The target was the bacterial toxin HicA.

Target sequence: MTEKILGQMRREPTNVRFSALLKVCTQYFGEPRRSGTSHAVFKTPWPGDPRVNIQNDNGKAKAYQVRQVLQAIEKLTESQHAR

Starting antibody Fv (numbered sequentially along each chain, with H: and L: marking heavy and light chain residues and no prefix for the target): VH: QVQLVQSGAEVKKPGSSVKVSCKASGGTFRYSTIGWVRQAPGQGLEWVGSVFLSDGATNYARKFQGRVTITADKSSNIAYMELTSLRFEDTAVYYCARQNPSFTPSPGGHTGYYMDVWGQGTTVTVSS VL: QSALTQPPSASGSPGQSVTISCTGTYNDIGGFNSVSWYQQHAGKVPKLMIFEVSRRPSGVPDRFSGSKSGNTASLTVSGLQAEDEADYYCSSGTKKPGYIVFGGGTKLTVL

This is the structural model for those sequences.
Amino acid sequence: MTEKILGQMRREPTNVRFSALLKVCTQYFGEPRRSGTSHAVFKTPWPGDPRVNIQNDNGKAKAYQVRQVLQAIEKLTESQHAR
Amino acid sequence: QVQLVQSGAEVKKPGSSVKVSCKASGGTFRYSTIGWVRQAPGQGLEWVGSVFLSDGATNYARKFQGRVTITADKSSNIAYMELTSLRFEDTAVYYCARQNPSFTPSPGGHTGYYMDVWGQGTTVTVSS
Amino acid sequence: QSALTQPPSASGSPGQSVTISCTGTYNDIGGFNSVSWYQQHAGKVPKLMIFEVSRRPSGVPDRFSGSKSGNTASLTVSGLQAEDEADYYCSSGTKKPGYIVFGGGTKLTVL
Repeated sequence: MTEKILGQMRREPTNVRFSALLKVCTQYFGEPRRSGTSHAVFKTPWPGDPRVNIQNDNGKAKAYQVRQVLQAIEKLTESQHAR
Repeated sequence: QVQLVQSGAEVKKPGSSVKVSCKASGGTFRYSTIGWVRQAPGQGLEWVGSVFLSDGATNYARKFQGRVTITADKSSNIAYMELTSLRFEDTAVYYCARQNPSFTPSPGGHTGYYMDVWGQGTTVTVSS
Repeated sequence: QSALTQPPSASGSPGQSVTISCTGTYNDIGGFNSVSWYQQHAGKVPKLMIFEVSRRPSGVPDRFSGSKSGNTASLTVSGLQAEDEADYYCSSGTKKPGYIVFGGGTKLTVL
């Protein structure tokens, strides 16, 4: 369940595994476009071809990208409710 | 609608400190970044720093490093900016603004930011 | 040096087009697609006019347009009107995540 991972992302963005962040992003944005095991890139439904990018930093996610994923999920949820 | 409402004007003496508040309302802000921008009389906009409301993580412009402390109270959606050892040249309007990441791909792979919602500004006057 | 360079002033007559430049380096303009432009009338708060180089927020008229070439971003105001008289600031990111840099500002005068 990604809810546990979301809780960790909120409390400890500096201590999130890349594999955990990948699982969350895949649930919210679908299958990633990858350039190997070091990066994952996700399409979004917003105009202008925006992307969510996450990087593998020795098994951990980068904290600023964890924060950006939280922001992207919030934006996704707000767009759905604006209907 | 999203609003940022700042605390009132301050008059301070040189050497003292000021703490300005910025309350976010009218939307969901738990994953928002609040940026701080100042503008001295007749001068341009100058980025001071920012805070991520969820975890309190900060960034400070080099010019303000060591004199500025930016904090957040995520339960109330309030950001604070405290500037210490005030000088006459710190007289300015201090704005808070919602600072958003751009998700648009860039040639260098870097993330940029923009400020879409601004507080009304807080005038800080430093005088003897 | 992190400041973005703008001309201190620009002017045009009603109905004309005026372009304001914002010049930096690869590390703040050329390598980013996040350039923003802010309008500030005297005594008022800044207002976002353009973000992500060329996108307009809702409510900004389409006579405001943005572009970028190399390390220079541009704001063009077409069909110039008296209410366009204001200060205009560009901004972009830097290589440090979370950081913003502003240009020095351009005072636009409508003649």

All structures and binding outcomes described here were predicted by computation, and none was measured in an assay.

## Mutant 1: H:S32G + H:A57V

H:S32 in CDR-H1, which only grazed target Q71, became glycine, and H:A57 in CDR-H2, just within reach of target R67, became valine. For this mutant, binding was predicted to deteriorate. No reliable complex emerged, so contacts could not explain the loss. Glycine may have loosened its loop or valine crowded its neighbours, but neither edit was tested alone.

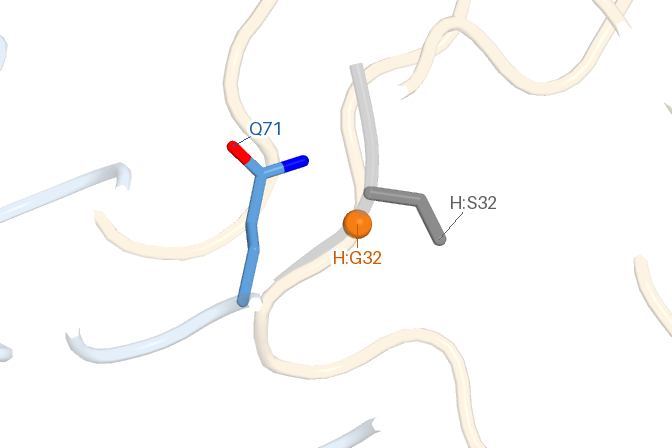
H:S32G beside target Q71, with the old side chain in gray, the new one in orange and the target in blue. Throughout, dashed lines are the polar contacts of just the one model drawn; a bond that most other predictions lack is treated as absent in the text.

## Mutant 2: H:F52R

Arginine replaced H:F52 in CDR-H2, whose ring rested against target R67 and Q71. Our model estimated that H:F52R greatly diminished binding, and it could not place the antibody with confidence. The edit removed an aromatic face and put a positive charge near R67, either of which could have been costly.

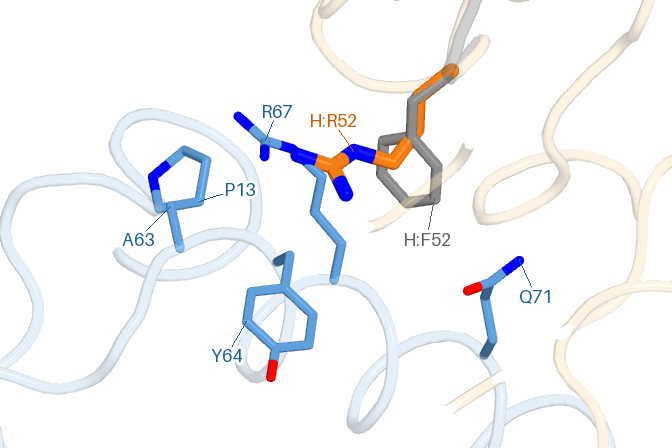
H:F52R laid onto the parent's pose, with target P13, A63, Y64, R67 and Q71.

## Mutant 3: H:P101L

H:P101 in CDR-H3, which lay against target Q68 and Q71, became leucine. Relative to the parent sequence, predicted affinity decreased. Leucine touched the same two residues, and new contacts appeared elsewhere, including a hydrogen bond from H:T111 to Q68. However, H:Y31 lost its backbone hydrogen bond to Q71, and H:Y113 its hydrogen bond to Q68. Proline's constrained ring may have held the loop in a shape that suited its neighbours.

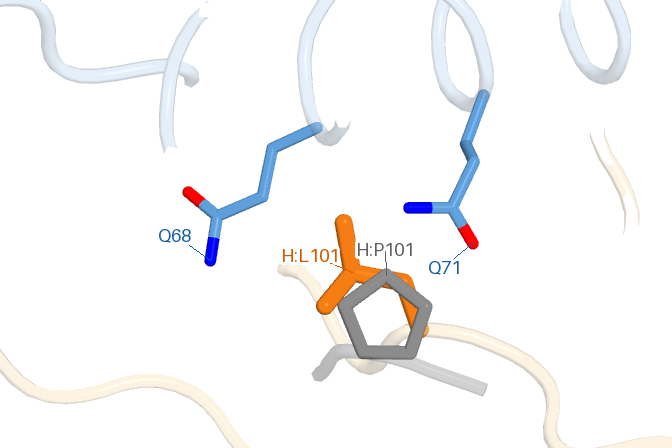
H:P101L with target Q68 and Q71.

## Mutant 4: H:F52W

This edit enlarged the H:F52 ring that covered target R67 and Q71. In the H:F52W mutant, modelled recognition of the target was poorer. Tryptophan still met both residues, and H:T111 came to rest on Q68, so no lost contact accounted for the result. The larger indole may simply have fitted the space less comfortably than a phenyl ring.

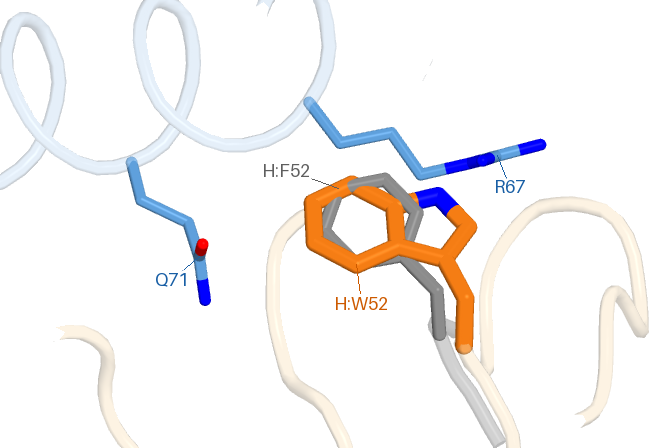
H:F52W with target R67 and Q71.

## Mutant 5: H:F52I

Isoleucine offered a branched, nonaromatic side chain where H:F52 met target R67 and Q71. For this mutant, binding was expected to deteriorate sharply, and no dependable bound structure was found. Hydrophobicity alone was apparently insufficient. A flat ring can lie along arginine and glutamine side chains in a way that isoleucine cannot, which might also explain why tryptophan cost less.

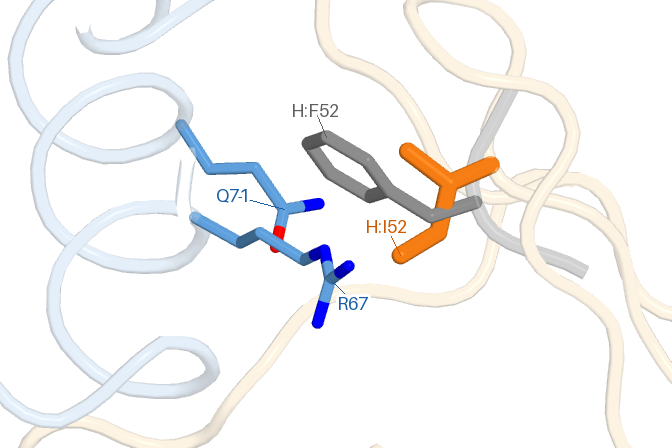
H:F52I with target R67 and Q71.

## Mutant 6: H:S32Q

H:S32, in marginal contact with target Q71, was lengthened to glutamine. Our model estimated that H:S32Q left binding about the same, and the edit was not kept. Glutamine reached target E74 and formed a hydrogen bond. Such a bond can bring little net benefit, because a flexible side chain must give up both motion and its bonds to water to make it.

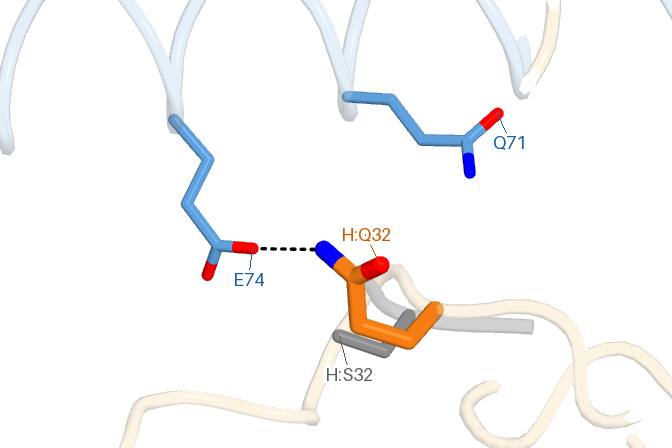
H:S32Q with target Q71 and E74.

## Mutant 7: H:F103D

Aspartate replaced H:F103 in CDR-H3, whose ring sat among target W46, P50, V52 and A72 while its backbone hydrogen-bonded to that of R51. Predicted affinity fell far below that of the parent sequence. The mutant had no trustworthy binding geometry. A likely reason was that this nonpolar pocket offered a carboxylate little in exchange for its lost water.

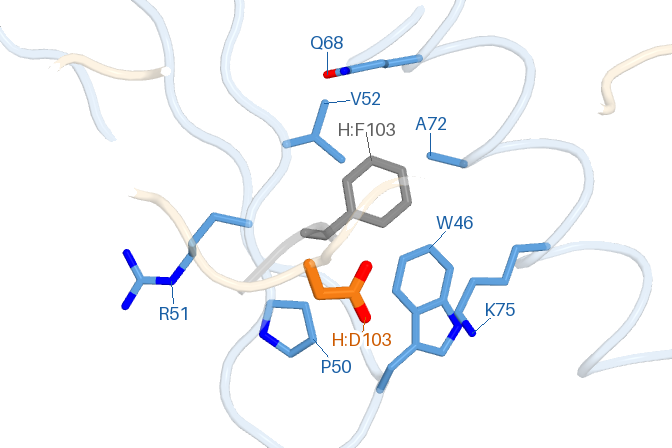
H:F103D laid onto the parent's pose, with target W46, P50, R51, V52, Q68, A72 and K75.

## Mutant 8: H:F103G

Glycine removed the H:F103 side chain from among target W46, P50, V52 and A72 without adding a charge. In this mutant, computed recognition of the target was much poorer, and the bound arrangement was uncertain. Glycine could in principle still bond to the R51 backbone, so the result suggested that the ring itself mattered, although added loop flexibility may have contributed.

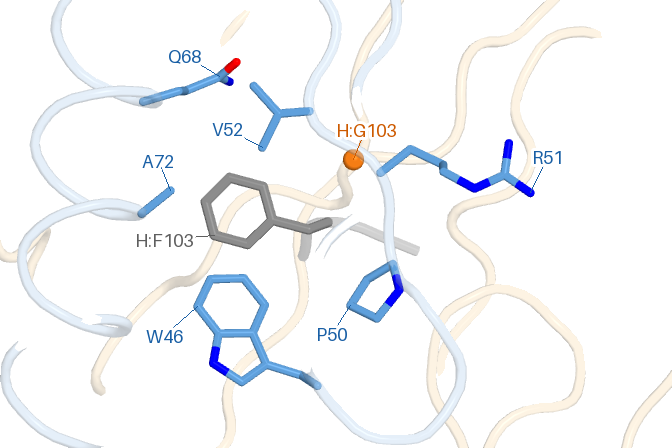
H:F103G with target W46, P50, R51, V52, Q68 and A72.

## Mutant 9: H:Y31V

Valine replaced H:Y31 in CDR-H1. The tyrosine had touched target R10, L70, Q71 and E74, with a hydrogen bond to R10 and a backbone hydrogen bond to Q71. For this mutant, binding was predicted to improve, and it became the parent sequence.

Valine gave up the hydrogen bond to R10 but still met R10, L70 and E74 and kept the backbone bond to Q71. Nearby, H:R30 settled against R10, H:F52 reached L70, and H:S54 bonded to the R10 backbone. A compact, nonpolar side chain probably let CDR-H1 and CDR-H2 sit closer to the target.

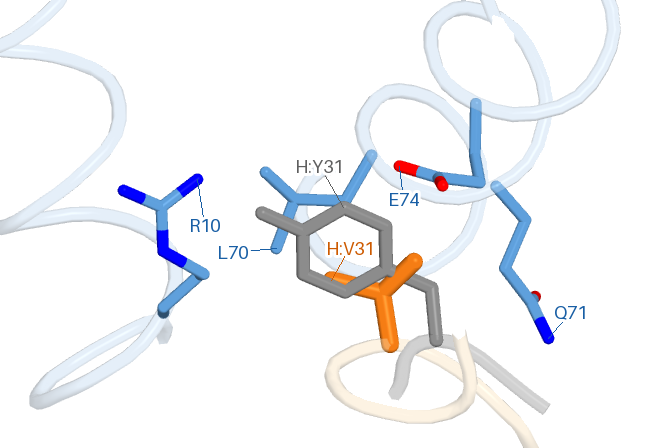
H:Y31V with target R10, L70, Q71 and E74.

## Mutant 10: H:T104I

H:T104 in CDR-H3, which only brushed target P50, became isoleucine. Our model estimated that H:T104I boosted binding, and it joined H:Y31V in the parent sequence. Isoleucine lay against G48 and P50 in a target loop. It retained threonine's branched shape while trading the hydroxyl for more hydrocarbon, a plausible match for a surface made of glycine and proline.

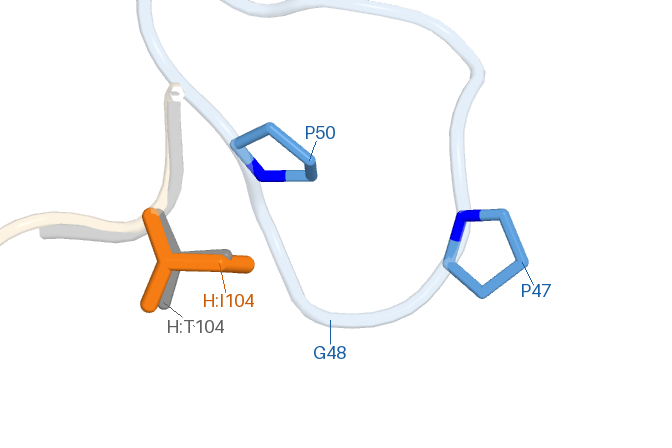
H:T104I with target P47, G48 and P50.

## Mutant 11: H:V31Q

Glutamine replaced H:V31, which in the current parent contacted target L70, Q71 and E74 and made the backbone bond to Q71. With the parent sequence as reference, computed affinity decreased. Glutamine preserved those contacts, and H:T28 gained a hydrogen bond to E78. Yet three CDR-H2 contacts disappeared: H:F52 with L70, H:S54 with the R10 backbone and H:D55 with P13. Like tyrosine, the longer side chain may have held the adjacent loop away.

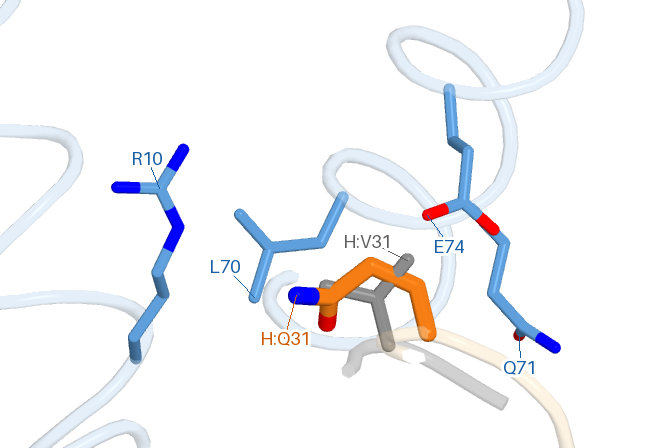
H:V31Q with target R10, L70, Q71 and E74.

## Mutant 12: H:F103W

H:F103, now surrounded by target W46, P50, V52, Q68 and A72, became tryptophan. In this mutant, predicted recognition of the target was poorer. Tryptophan kept the backbone bond to R51 and spread onto R51, Q71 and K75, while H:R30 gained a salt bridge to E74. However, Q68 lost both its contact with the ring and its hydrogen bond from H:T111. The pocket seemed best sized for phenylalanine, even though the larger ring touched more of the target.

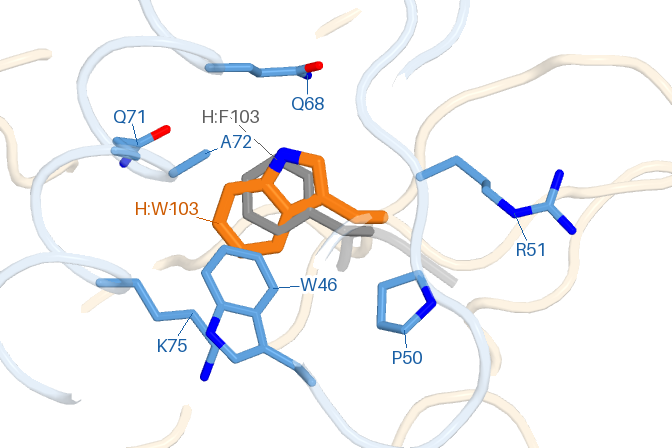
H:F103W with target W46, P50, R51, Q68, Q71, A72 and K75.

## Mutant 13: H:V31Y + H:I104R

Tyrosine returned in place of H:V31, beside target L70, Q71 and E74, while arginine replaced H:I104, which covered G48 and P50. For this mutant, modelled binding deteriorated severely. Tyrosine recovered its hydrogen bond to R10, but the same CDR-H2 contacts were lost as with H:V31Q, and H:R104 found no lasting partner. The earlier single edits at these positions suggested that both changes contributed, although arginine was not tested alone.

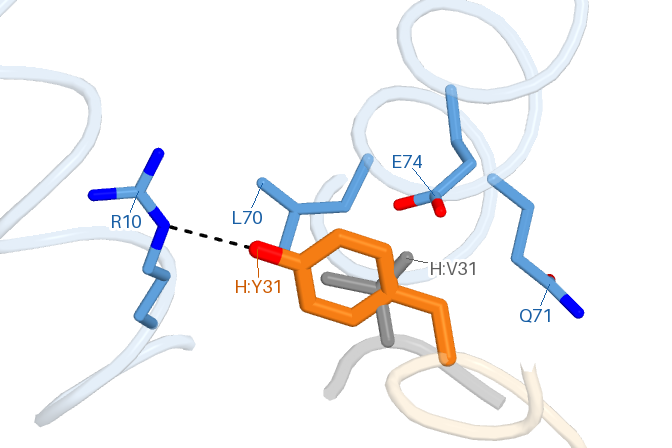
H:V31Y with target R10, L70, Q71 and E74.

## Mutant 14: H:F52D

Aspartate put a negative charge in place of H:F52, which by now spanned target R67, L70 and Q71. Our model estimated that H:F52D strongly diminished binding, and it gave no convincing complex. Any attraction to R67 apparently could not make up for the missing ring, consistent with the large losses for arginine and isoleucine here.

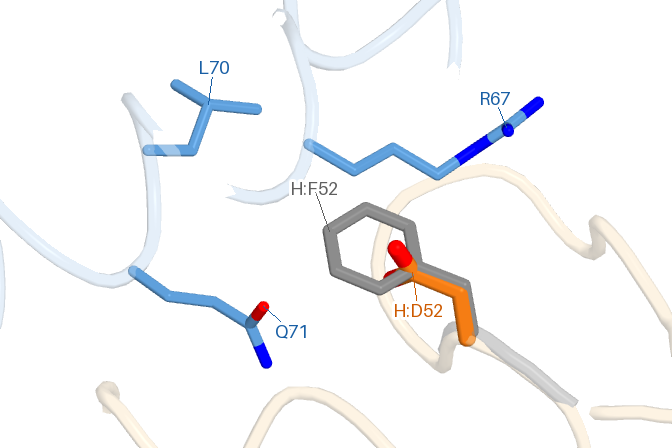
H:F52D laid onto the parent's pose, with target R67, L70 and Q71.

## Mutant 15: H:S54R

H:S54 in CDR-H2, hydrogen-bonded to the backbone of target R10, became arginine. Against the parent sequence, predicted affinity dropped steeply. Arginine leaned on R10 without making that bond. H:D55 shifted its packing from P13 to R67, H:F52 left L70, and H:T111 lost its bond to Q68. A long, positive side chain near target R10 and R11 probably brought both crowding and repulsion.

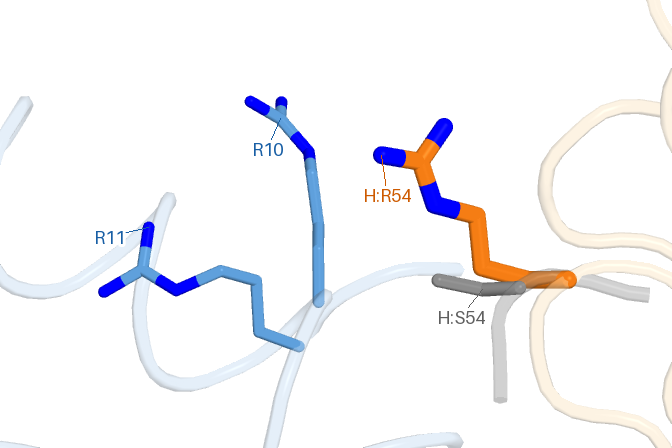
H:S54R with target R10 and R11.

## Mutant 16: H:F52I + H:T111S

Isoleucine replaced H:F52 over target R67, L70 and Q71, and serine replaced H:T111 in CDR-H3, which touched and hydrogen-bonded to Q68. In this mutant, recognition of the target was expected to be far poorer, and no reliable structure showed its contacts. H:F52I alone had caused a large predicted loss in the starting design and was the likelier culprit. The effect of H:T111S remained unknown.

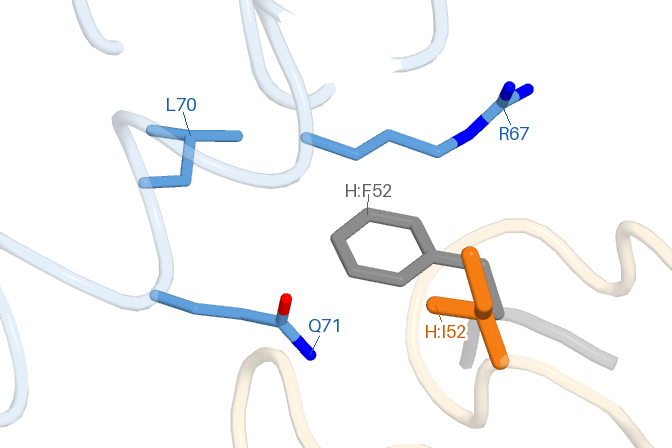
H:F52I with target R67, L70 and Q71.

## Mutant 17: H:H110Y + H:Y113V

In CDR-H3, tyrosine replaced H:H110, which had no persistent target contact, and valine replaced H:Y113, which hydrogen-bonded to target Q68. For this mutant, binding was predicted to improve, and both edits were kept.

H:Y110 lay against R51 and N53 and made a backbone hydrogen bond to Q68, while H:V113 had no stable contact. H:F103 gained packing against R51, although H:I104 left P50 and H:T111 lost its bond to Q68. New aromatic contact with the target strand may have outweighed those losses, but neither edit was isolated, so the gain belonged to the pair.

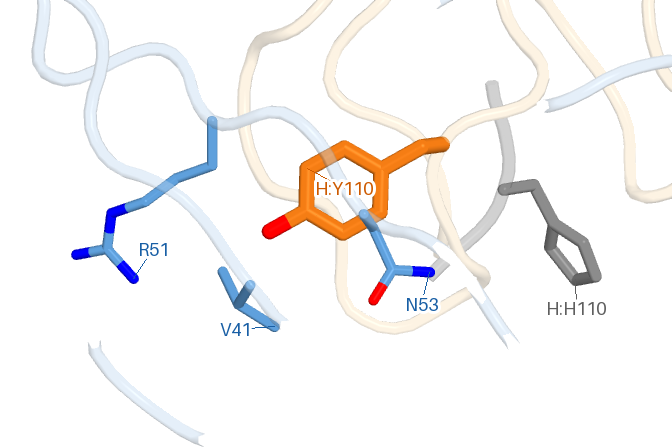
H:H110Y with target V41, R51 and N53.

## The resulting design

The best design carried H:Y31V + H:T104I + H:H110Y + H:Y113V and was predicted to bind far better than the starting antibody.

Its sequence: VH: QVQLVQSGAEVKKPGSSVKVSCKASGGTFRVSTIGWVRQAPGQGLEWVGSVFLSDGATNYARKFQGRVTITADKSSNIAYMELTSLRFEDTAVYYCARQNPSFIPSPGGYTGVYMDVWGQGTTVTVSS VL: QSALTQPPSASGSPGQSVTISCTGTYNDIGGFNSVSWYQQHAGKVPKLMIFEVSRRPSGVPDRFSGSKSGNTASLTVSGLQAEDEADYYCSSGTKKPGYIVFGGGTKLTVL

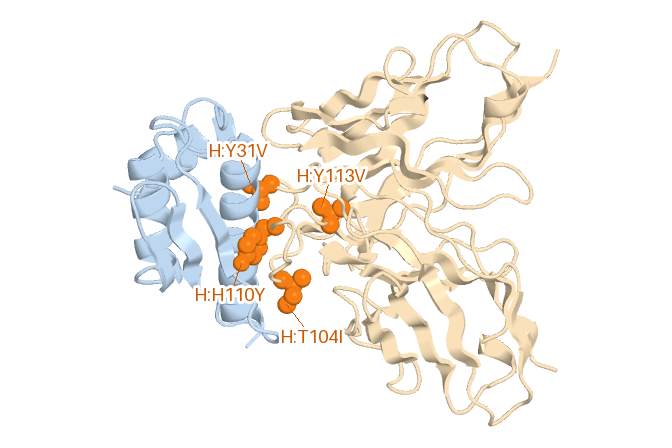
The whole final complex, with the target in pale blue, the binder in pale orange and the side chains that differ from the start as orange spheres.

Against HicA, the predictions favored two phenylalanine anchors: H:F52 on the target helix at R67, L70 and Q71, and H:F103 in the pocket lined by W46, P50, V52 and A72, with its backbone bonded to R51. Around them, they favored compact valine at H:31, a small hydrogen-bonding serine at H:54, proline at H:101 and nonpolar isoleucine at H:104. Tyrosine at H:110, facing R51 and N53, was favored together with valine at H:113. The H:D55 salt bridge to R67 and the contacts of L:R55 with P47 and L:P97 with Y64 appeared in both the starting and final designs, but their importance was untested.

The predictions argued against replacing either anchor, even with tryptophan and especially with the nonaromatic residues tried. They also disfavored longer side chains at H:31 and arginine at H:52 or H:54, close to the target's own arginines. Overall, they favored side chains that fitted their space and let neighbouring loops reach the target, while an extra hydrogen bond alone gave no assurance of a gain.